The target was a carrier domain-containing protein from Micromonospora, possibly just one domain of it.

Target sequence: MMNETSYAPSSLAEEDVPSTTTERIIAEVWAEVLNLDEVGRHDNFFDLGGHSVLATQAVARLCVALGRHLPERALFDWPTVATLASALPDYPAAEQDVRIRRR

Starting minibinder sequence: SNEAFAGLSEEELERVRRILRNKIRYYTEDIREYREDLREAEREGDEKDRREIIDDIAMLAEFIQILKELLKVLA

Every structure here, and every gain, loss or tie, was a computational estimate rather than a measurement.

## Step 1: Y26D and L67W

In the starting design, the binder's Tyr26 (helix 1) rested against target Arg99, and its Leu67 (helix 2) against target Thr56. Y26D and L67W together sent predicted binding far below the template, the best design so far. No reliable pose emerged. Tryptophan may have been too bulky beside target Thr56, though neither swap was tested alone.

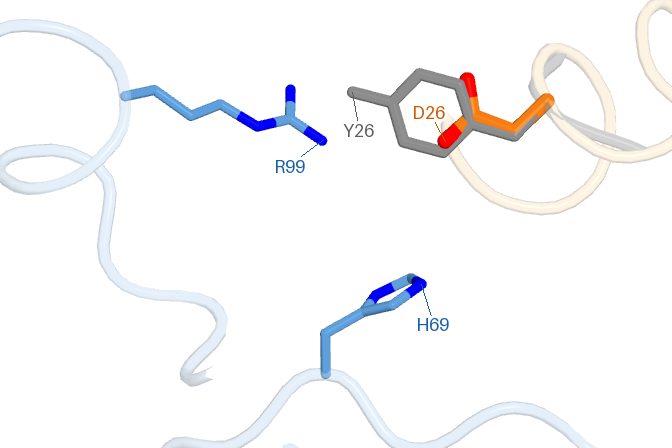
Y26D overlaid on the earlier pose near target His69 and Arg99, with the old side chain gray, the new one orange and target residues blue. The close-ups each come from a single predicted structure, whose polar contacts are dashed; only those that persist from model to model count as bonds in the text.

## Step 2: K23Q and Y26N

The binder's Lys23 (helix 1) made a salt bridge with target Glu72 and a hydrogen bond to the target's Leu70 backbone, while its Tyr26 touched target Arg99. Basically, K23Q with Y26N pushed predicted binding steeply downward. The complex could not be placed with confidence, leaving no contacts to explain the drop.

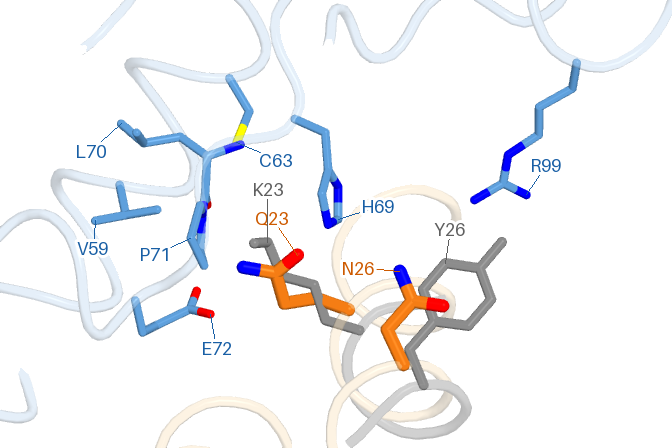
K23Q and Y26N overlaid on the earlier pose, with target Leu70, Glu72 and Arg99.

## Step 3: M59Q and F63W

On binder helix 2, Met59 lay against target Arg73, and Phe63 against target Glu72, Arg73 and Phe76. Modelled engagement by the M59Q/F63W variant persisted about unchanged, and the template stayed. The binder's Trp63 kept the same partners, its Gln59 found none, and its Glu62 lost a hydrogen bond to target Ser52. Another aromatic ring could apparently cover this patch.

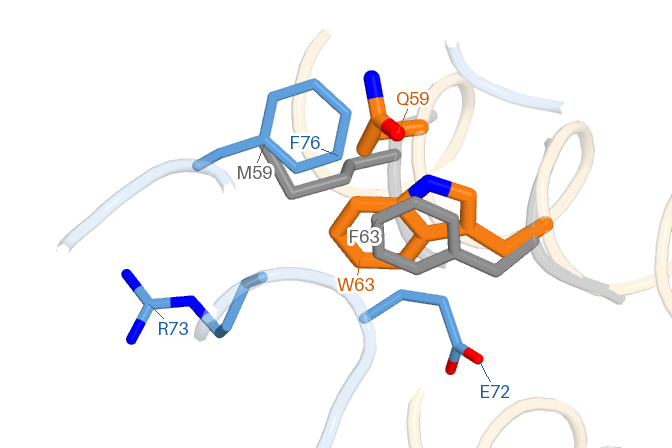
F63W and M59Q beside target Glu72, Arg73 and Phe76.

## Step 4: I19T and F63V

These swaps replaced the binder's Ile19 (helix 1), which sat against target Cys63, and its Phe63, the ring beside target Phe76. Predicted binding fell far below the template, with no dependable pose. Both side chains became smaller, so lost hydrophobic packing was a plausible cause.

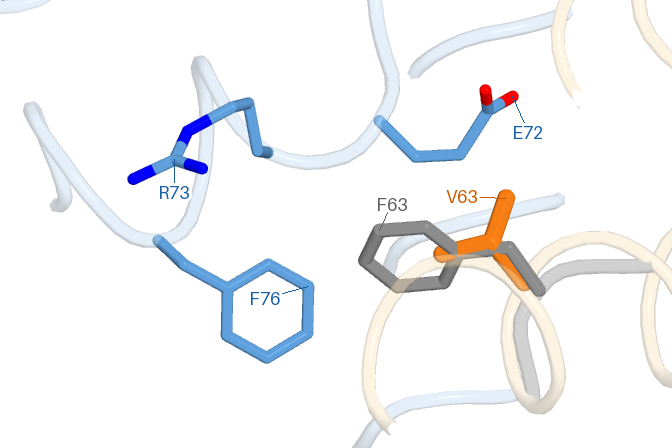
F63V overlaid on the earlier pose, with target Glu72, Arg73 and Phe76.

## Step 5: K23H and Y26D

The binder's Lys23 linked the target's Glu72 and Leu70 backbone, and its Tyr26 leaned on target Arg99. K23H with Y26D pushed predicted binding upward, and this variant became the template.

The binder's His23 kept the backbone hydrogen bond and traded the salt bridge for a hydrogen bond to target Glu72. Its Asp26 made no stable contact, although an acid might suit the nearby arginine. Neither swap could claim the gain alone, but Y26D was evidently tolerable, which pointed suspicion in step 1 toward L67W.

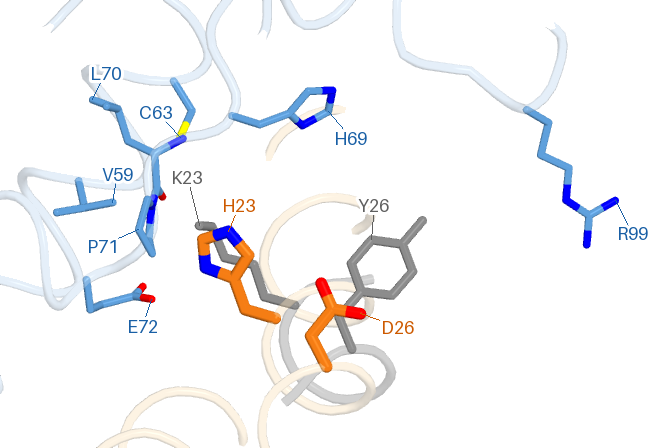
K23H and Y26D, with target residues including Leu70, Glu72 and Arg99.

## Step 6: D37E and L67H

The binder's Asp37 (helix 1) had no stable partner, and its Leu67 touched target Thr56. Computed engagement by the D37E/L67H variant intensified, so both swaps entered the template.

The binder's longer Glu37 reached a salt bridge with target Arg102, which also engaged binder Asp30, Glu33 and Tyr34. The binder's His67 stayed against target Thr56 and hydrogen-bonded to target Glu72, while its His23 let go of that glutamate. Either the acids gathered around the arginine or the new polar partner for the glutamate could have helped.

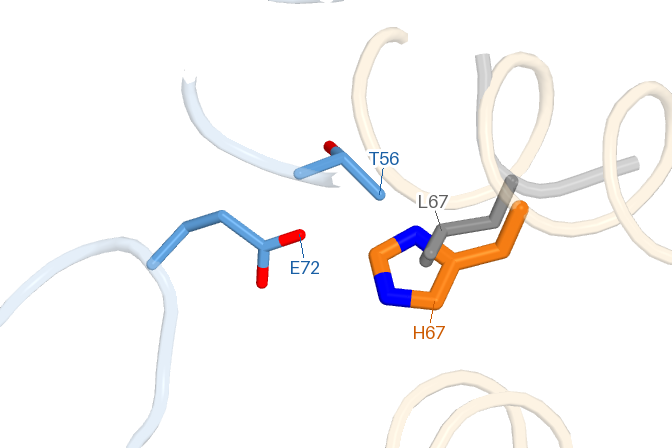
L67H with target Thr56 and Glu72.

## Step 7: D30H and E33L

On binder helix 1, Asp30 and Glu33 both formed salt bridges with target Arg99. The first also touched target Arg102, and the second paired with its charge. D30H and E33L took predicted binding down against the template. Neither replacement held a contact, and binder Asp26 and Glu37 slipped from target Arg99 and Arg102, respectively. The acids seemed to hold this basic stretch collectively.

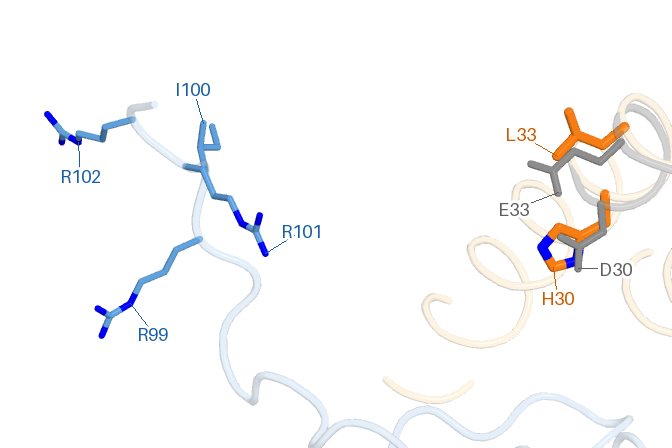
D30H and E33L beside target Arg99, Ile100, Arg101 and Arg102.

## Step 8: A4E and D30S

Ala4, in the binder's opening loop, touched target Gln57 and used its backbone to hydrogen-bond to target Arg61. Binder Asp30 engaged target Arg99 and Arg102. A4E with D30S pushed predicted binding downward. The binder's Glu4 preserved the loop contacts, but its Ser30 made none and its Glu33 lost the bridge to target Arg102. The missing charge at position 30 was the likelier cause.

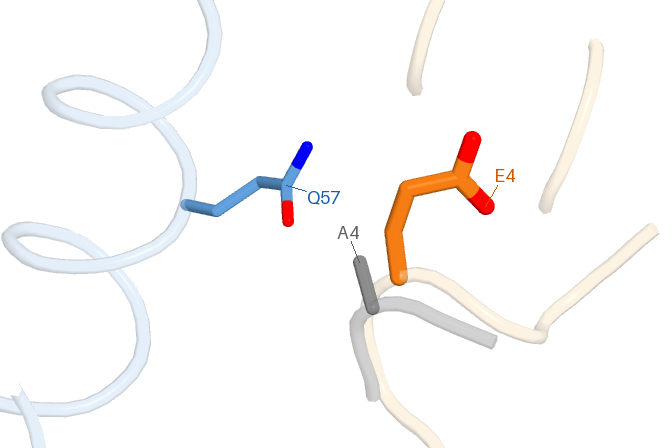
A4E beside target Gln57.

## Step 9: F5N and F63K

The binder's loop residue Phe5 covered target Gln57, Ala60 and Arg61, and its Phe63 now met target Ser52, Glu72 and Phe76. Modelled engagement by the F5N/F63K variant waned sharply, and no trustworthy pose remained. Exchanging both rings for polar side chains probably removed too much nonpolar surface.

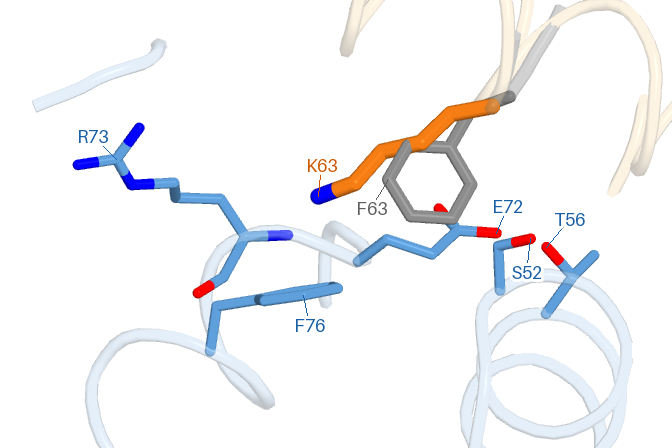
F63K overlaid on the earlier pose, with target residues including Ser52, Glu72 and Phe76.

## Step 10: M59W and F63N

The binder's Met59 only grazed target Arg73, while its Phe63 lay against target Ser52, Glu72 and Phe76. M59W with F63N left predicted binding far below the template.

The binder's Trp59 spread over target Glu72, Arg73 and Phe76, but its Asn63 touched only the glutamate. Binder Tyr27 lost its contact with target Pro71 and a hydrogen bond to target Glu72, and binder Asp30 left target Arg102. A ring one turn away apparently could not replace the ring at position 63.

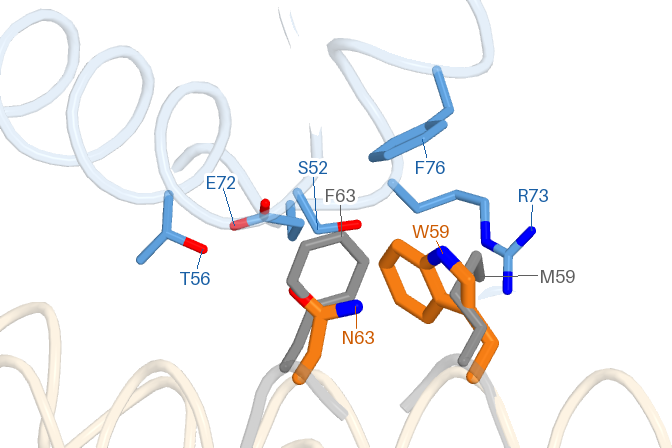
F63N and M59W, with target residues including Glu72, Arg73 and Phe76.

## Step 11: I19L and R25K

On binder helix 1, Ile19 rested on target Cys63 and Arg25 brushed target Asp97. Basically, the conservative pair I19L and R25K pushed predicted binding far downward. The binder's Leu19 kept target Cys63 and added target Ala60, while its Lys25 had no lasting partner. These small contact changes did not explain so large a loss.

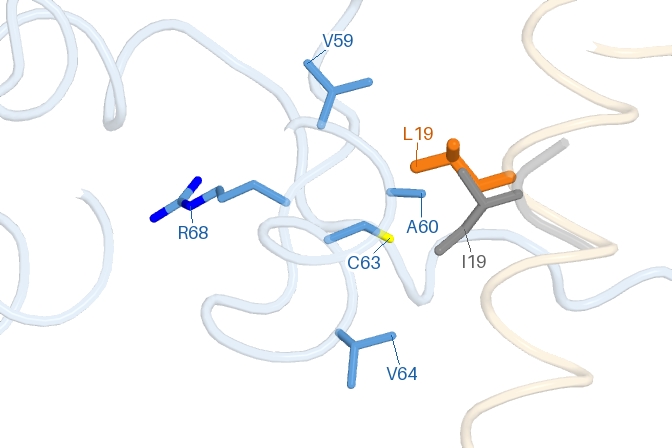
I19L with target residues including Ala60, Cys63 and Val64.

## Step 12: H23Y and D26E

The binder's His23 hydrogen-bonded to the target's Leu70 backbone. Its Asp26 by now touched target Arg99 and hydrogen-bonded to the target's Ile100 backbone. Computed engagement by the H23Y/D26E variant waned severely, without a credible pose. Tyrosine may have been unable to make the backbone bond that lysine and histidine both managed, though D26E could have contributed.

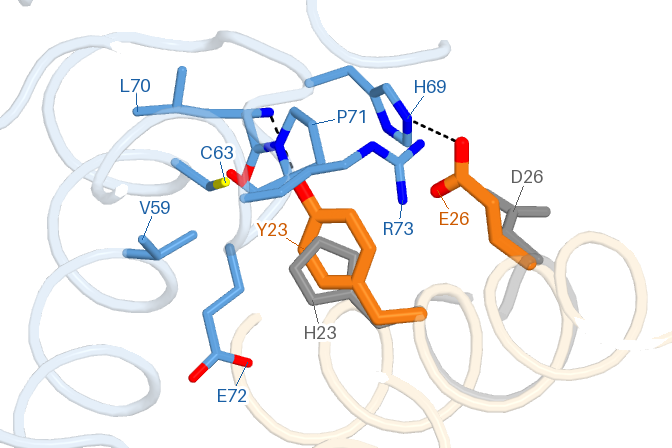
H23Y and D26E, with target residues including His69, Leu70 and Glu72.

## Step 13: D26L

This swap replaced only the binder's Asp26, which met target Arg99 and the Ile100 backbone. D26L took predicted binding down against the template. The binder's Leu26 merely skimmed target His69 and Arg99, and binder Asp30, Glu33 and Tyr34 lost contacts with target Arg102. Leucine offered neither a side-chain hydrogen bond nor much packing, which probably loosened the target's tail.

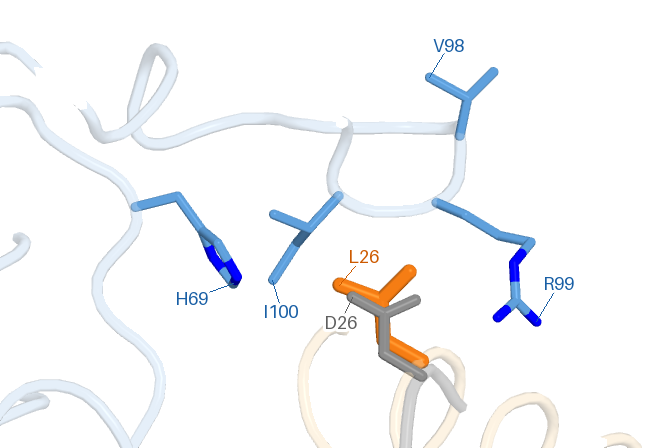
D26L beside target His69, Val98, Arg99 and Ile100.

## Step 14: D26W and H67K

The binder's Asp26 held target Arg99 and Ile100, and its His67 touched target Thr56 and hydrogen-bonded to target Glu72. D26W with H67K moved predicted binding essentially nowhere, and neither was kept. The binder's Trp26 lay across target His69, Val98 and Arg99, while its Lys67 retained target Thr56 and formed a salt bridge with target Glu72. Broader packing or the new charge pair may have offset the lost bond to target Ile100.

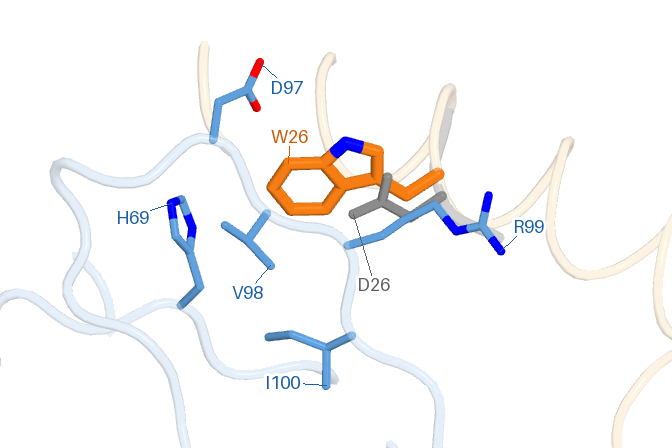
D26W with target residues including His69, Val98 and Arg99.

## Step 15: A4V and E29P

The binder's Ala4 contacted target Gln57 and Arg61, and its Glu29 (helix 1) lightly touched target Arg99. Modelled engagement by the A4V/E29P variant waned greatly.

The binder's Val4 kept the loop contacts, but its Pro29 had none. Binder Asp26 gained a hydrogen bond to target His69 yet stopped packing against target Arg99, and binder Asp30 lost both target arginines. Proline lacks the backbone NH that a helix needs, so it probably distorted the acidic face.

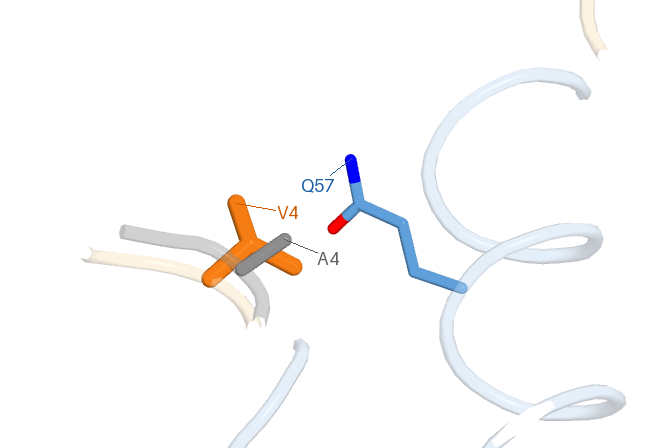
A4V beside target Gln57.

## Step 16: I66Y

The binder's Ile66 (helix 2) nestled against target Ser52, Val53 and Thr56. I66Y alone put predicted binding far below the template. The tyrosine still touched target Ser52 and Val53, but both it and the binder's Leu70 were now out of contact with target Thr56. The long ring likely fitted poorly where a compact, branched side chain had sat.

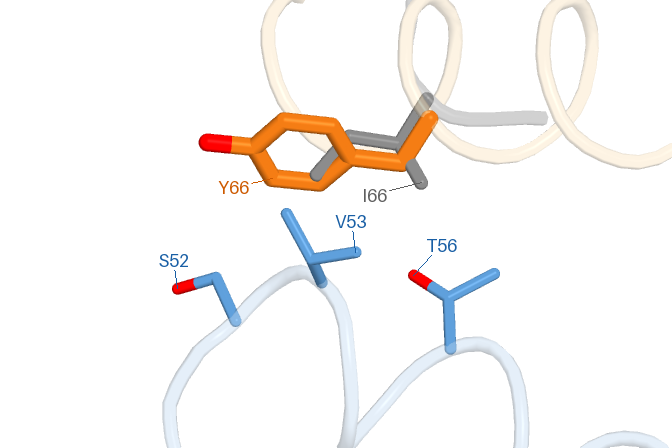
I66Y with target Ser52, Val53 and Thr56.

## Step 17: L20T

The binder's Leu20 (helix 1) made only glancing contact with target Thr56 and Ala60. L20T pushed predicted binding downward. Threonine reached neither, and farther along the helix, binder Asp30, Glu33 and Tyr34 lost contacts with target Arg102. The leucine may have helped seat helix 1, since its direct contacts seemed too light to explain the drop.

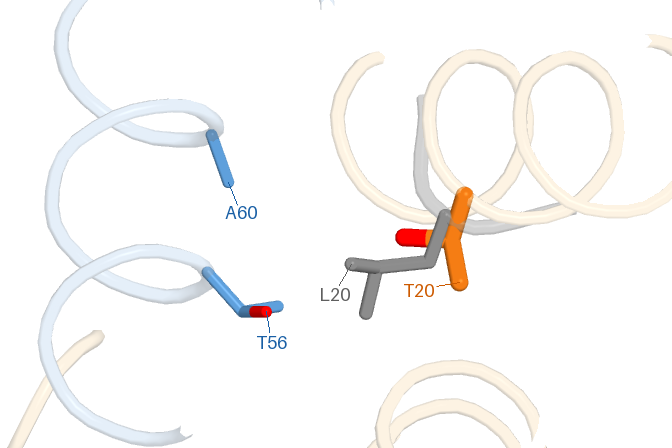
L20T near target Thr56 and Ala60.

## Step 18: V16I and E29D

On binder helix 1, Val16 just reached target Ala60 and Val64, and Glu29 just reached target Arg99. Computed engagement by the V16I/E29D variant stayed about level, so the template was retained. The binder's Ile16 settled against target Ala60, Arg61 and Val64, and its Asp29 formed a salt bridge with target Arg99. Binder Asp30 and Glu33 lost target Arg102, so gains and losses may have cancelled.

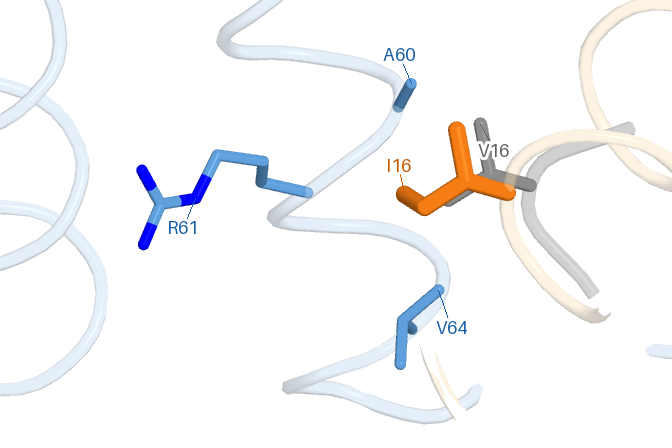
V16I with target Ala60, Arg61 and Val64.

## Step 19: H67N

The binder's His67 rested on target Thr56 and hydrogen-bonded to target Glu72. H67N raised predicted binding above the template and was kept. The asparagine preserved the hydrogen bond but gave up target Thr56, and binder Met59 gained contact with target Phe76. A smaller donor may have let helix 2 settle more comfortably, with the bond to the glutamate mattering more than bulk.

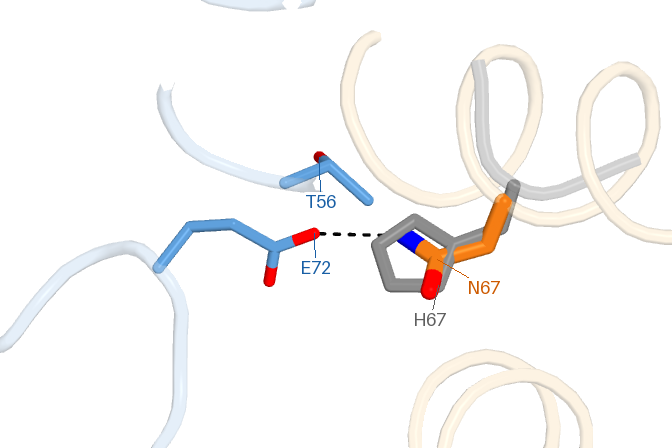
H67N with target Thr56 and Glu72.

## The resulting design

The step 19 variant was the best overall, carrying K23H, Y26D, D37E and L67N. Its predicted binding was far better than that of the starting design, and its interface was modelled with confidence.

Final sequence: SNEAFAGLSEEELERVRRILRNHIRDYTEDIREYREELREAEREGDEKDRREIIDDIAMLAEFIQINKELLKVLA

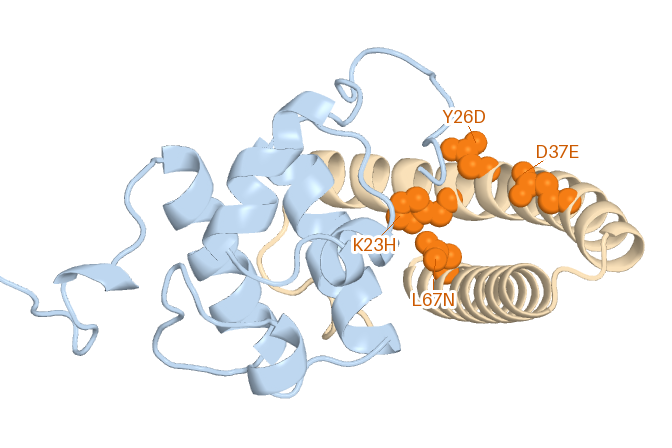
The final complex, with the target pale blue, the binder pale orange and side chains that differ from the start as orange spheres.

## What the predictions favored

Around target Glu72 and Phe76, the predictions favored an aromatic ring at binder position 63, either phenylalanine or tryptophan, and a small hydrogen-bond donor at 67, with asparagine doing best. Histidine at binder position 23 served the target's Leu70 backbone. Binder Tyr27 bonded to target Glu72, and binder Asp56 paired with target Arg73, though neither was varied.

The target's Arg99 and Arg102 called for an acidic face on helix 1, with binder Asp30, Glu33 and Glu37 supplying salt bridges. At binder position 26, aspartate outperformed leucine, and tryptophan was tolerated alongside H67K.

Along the target helix from Ser52 to Val64, the predictions favored keeping the binder's hydrophobic Phe5, Ile19, Leu20 and Ile66, with the clearest evidence for the last two.

The swaps to avoid on their own were tyrosine at binder position 66, threonine at 20 and leucine at 26. Paired swaps also argued, less directly, against a nonaromatic residue at 63, tryptophan at 67, glutamine or tyrosine at 23, proline within helix 1, and removing the acids that faced the target's arginines.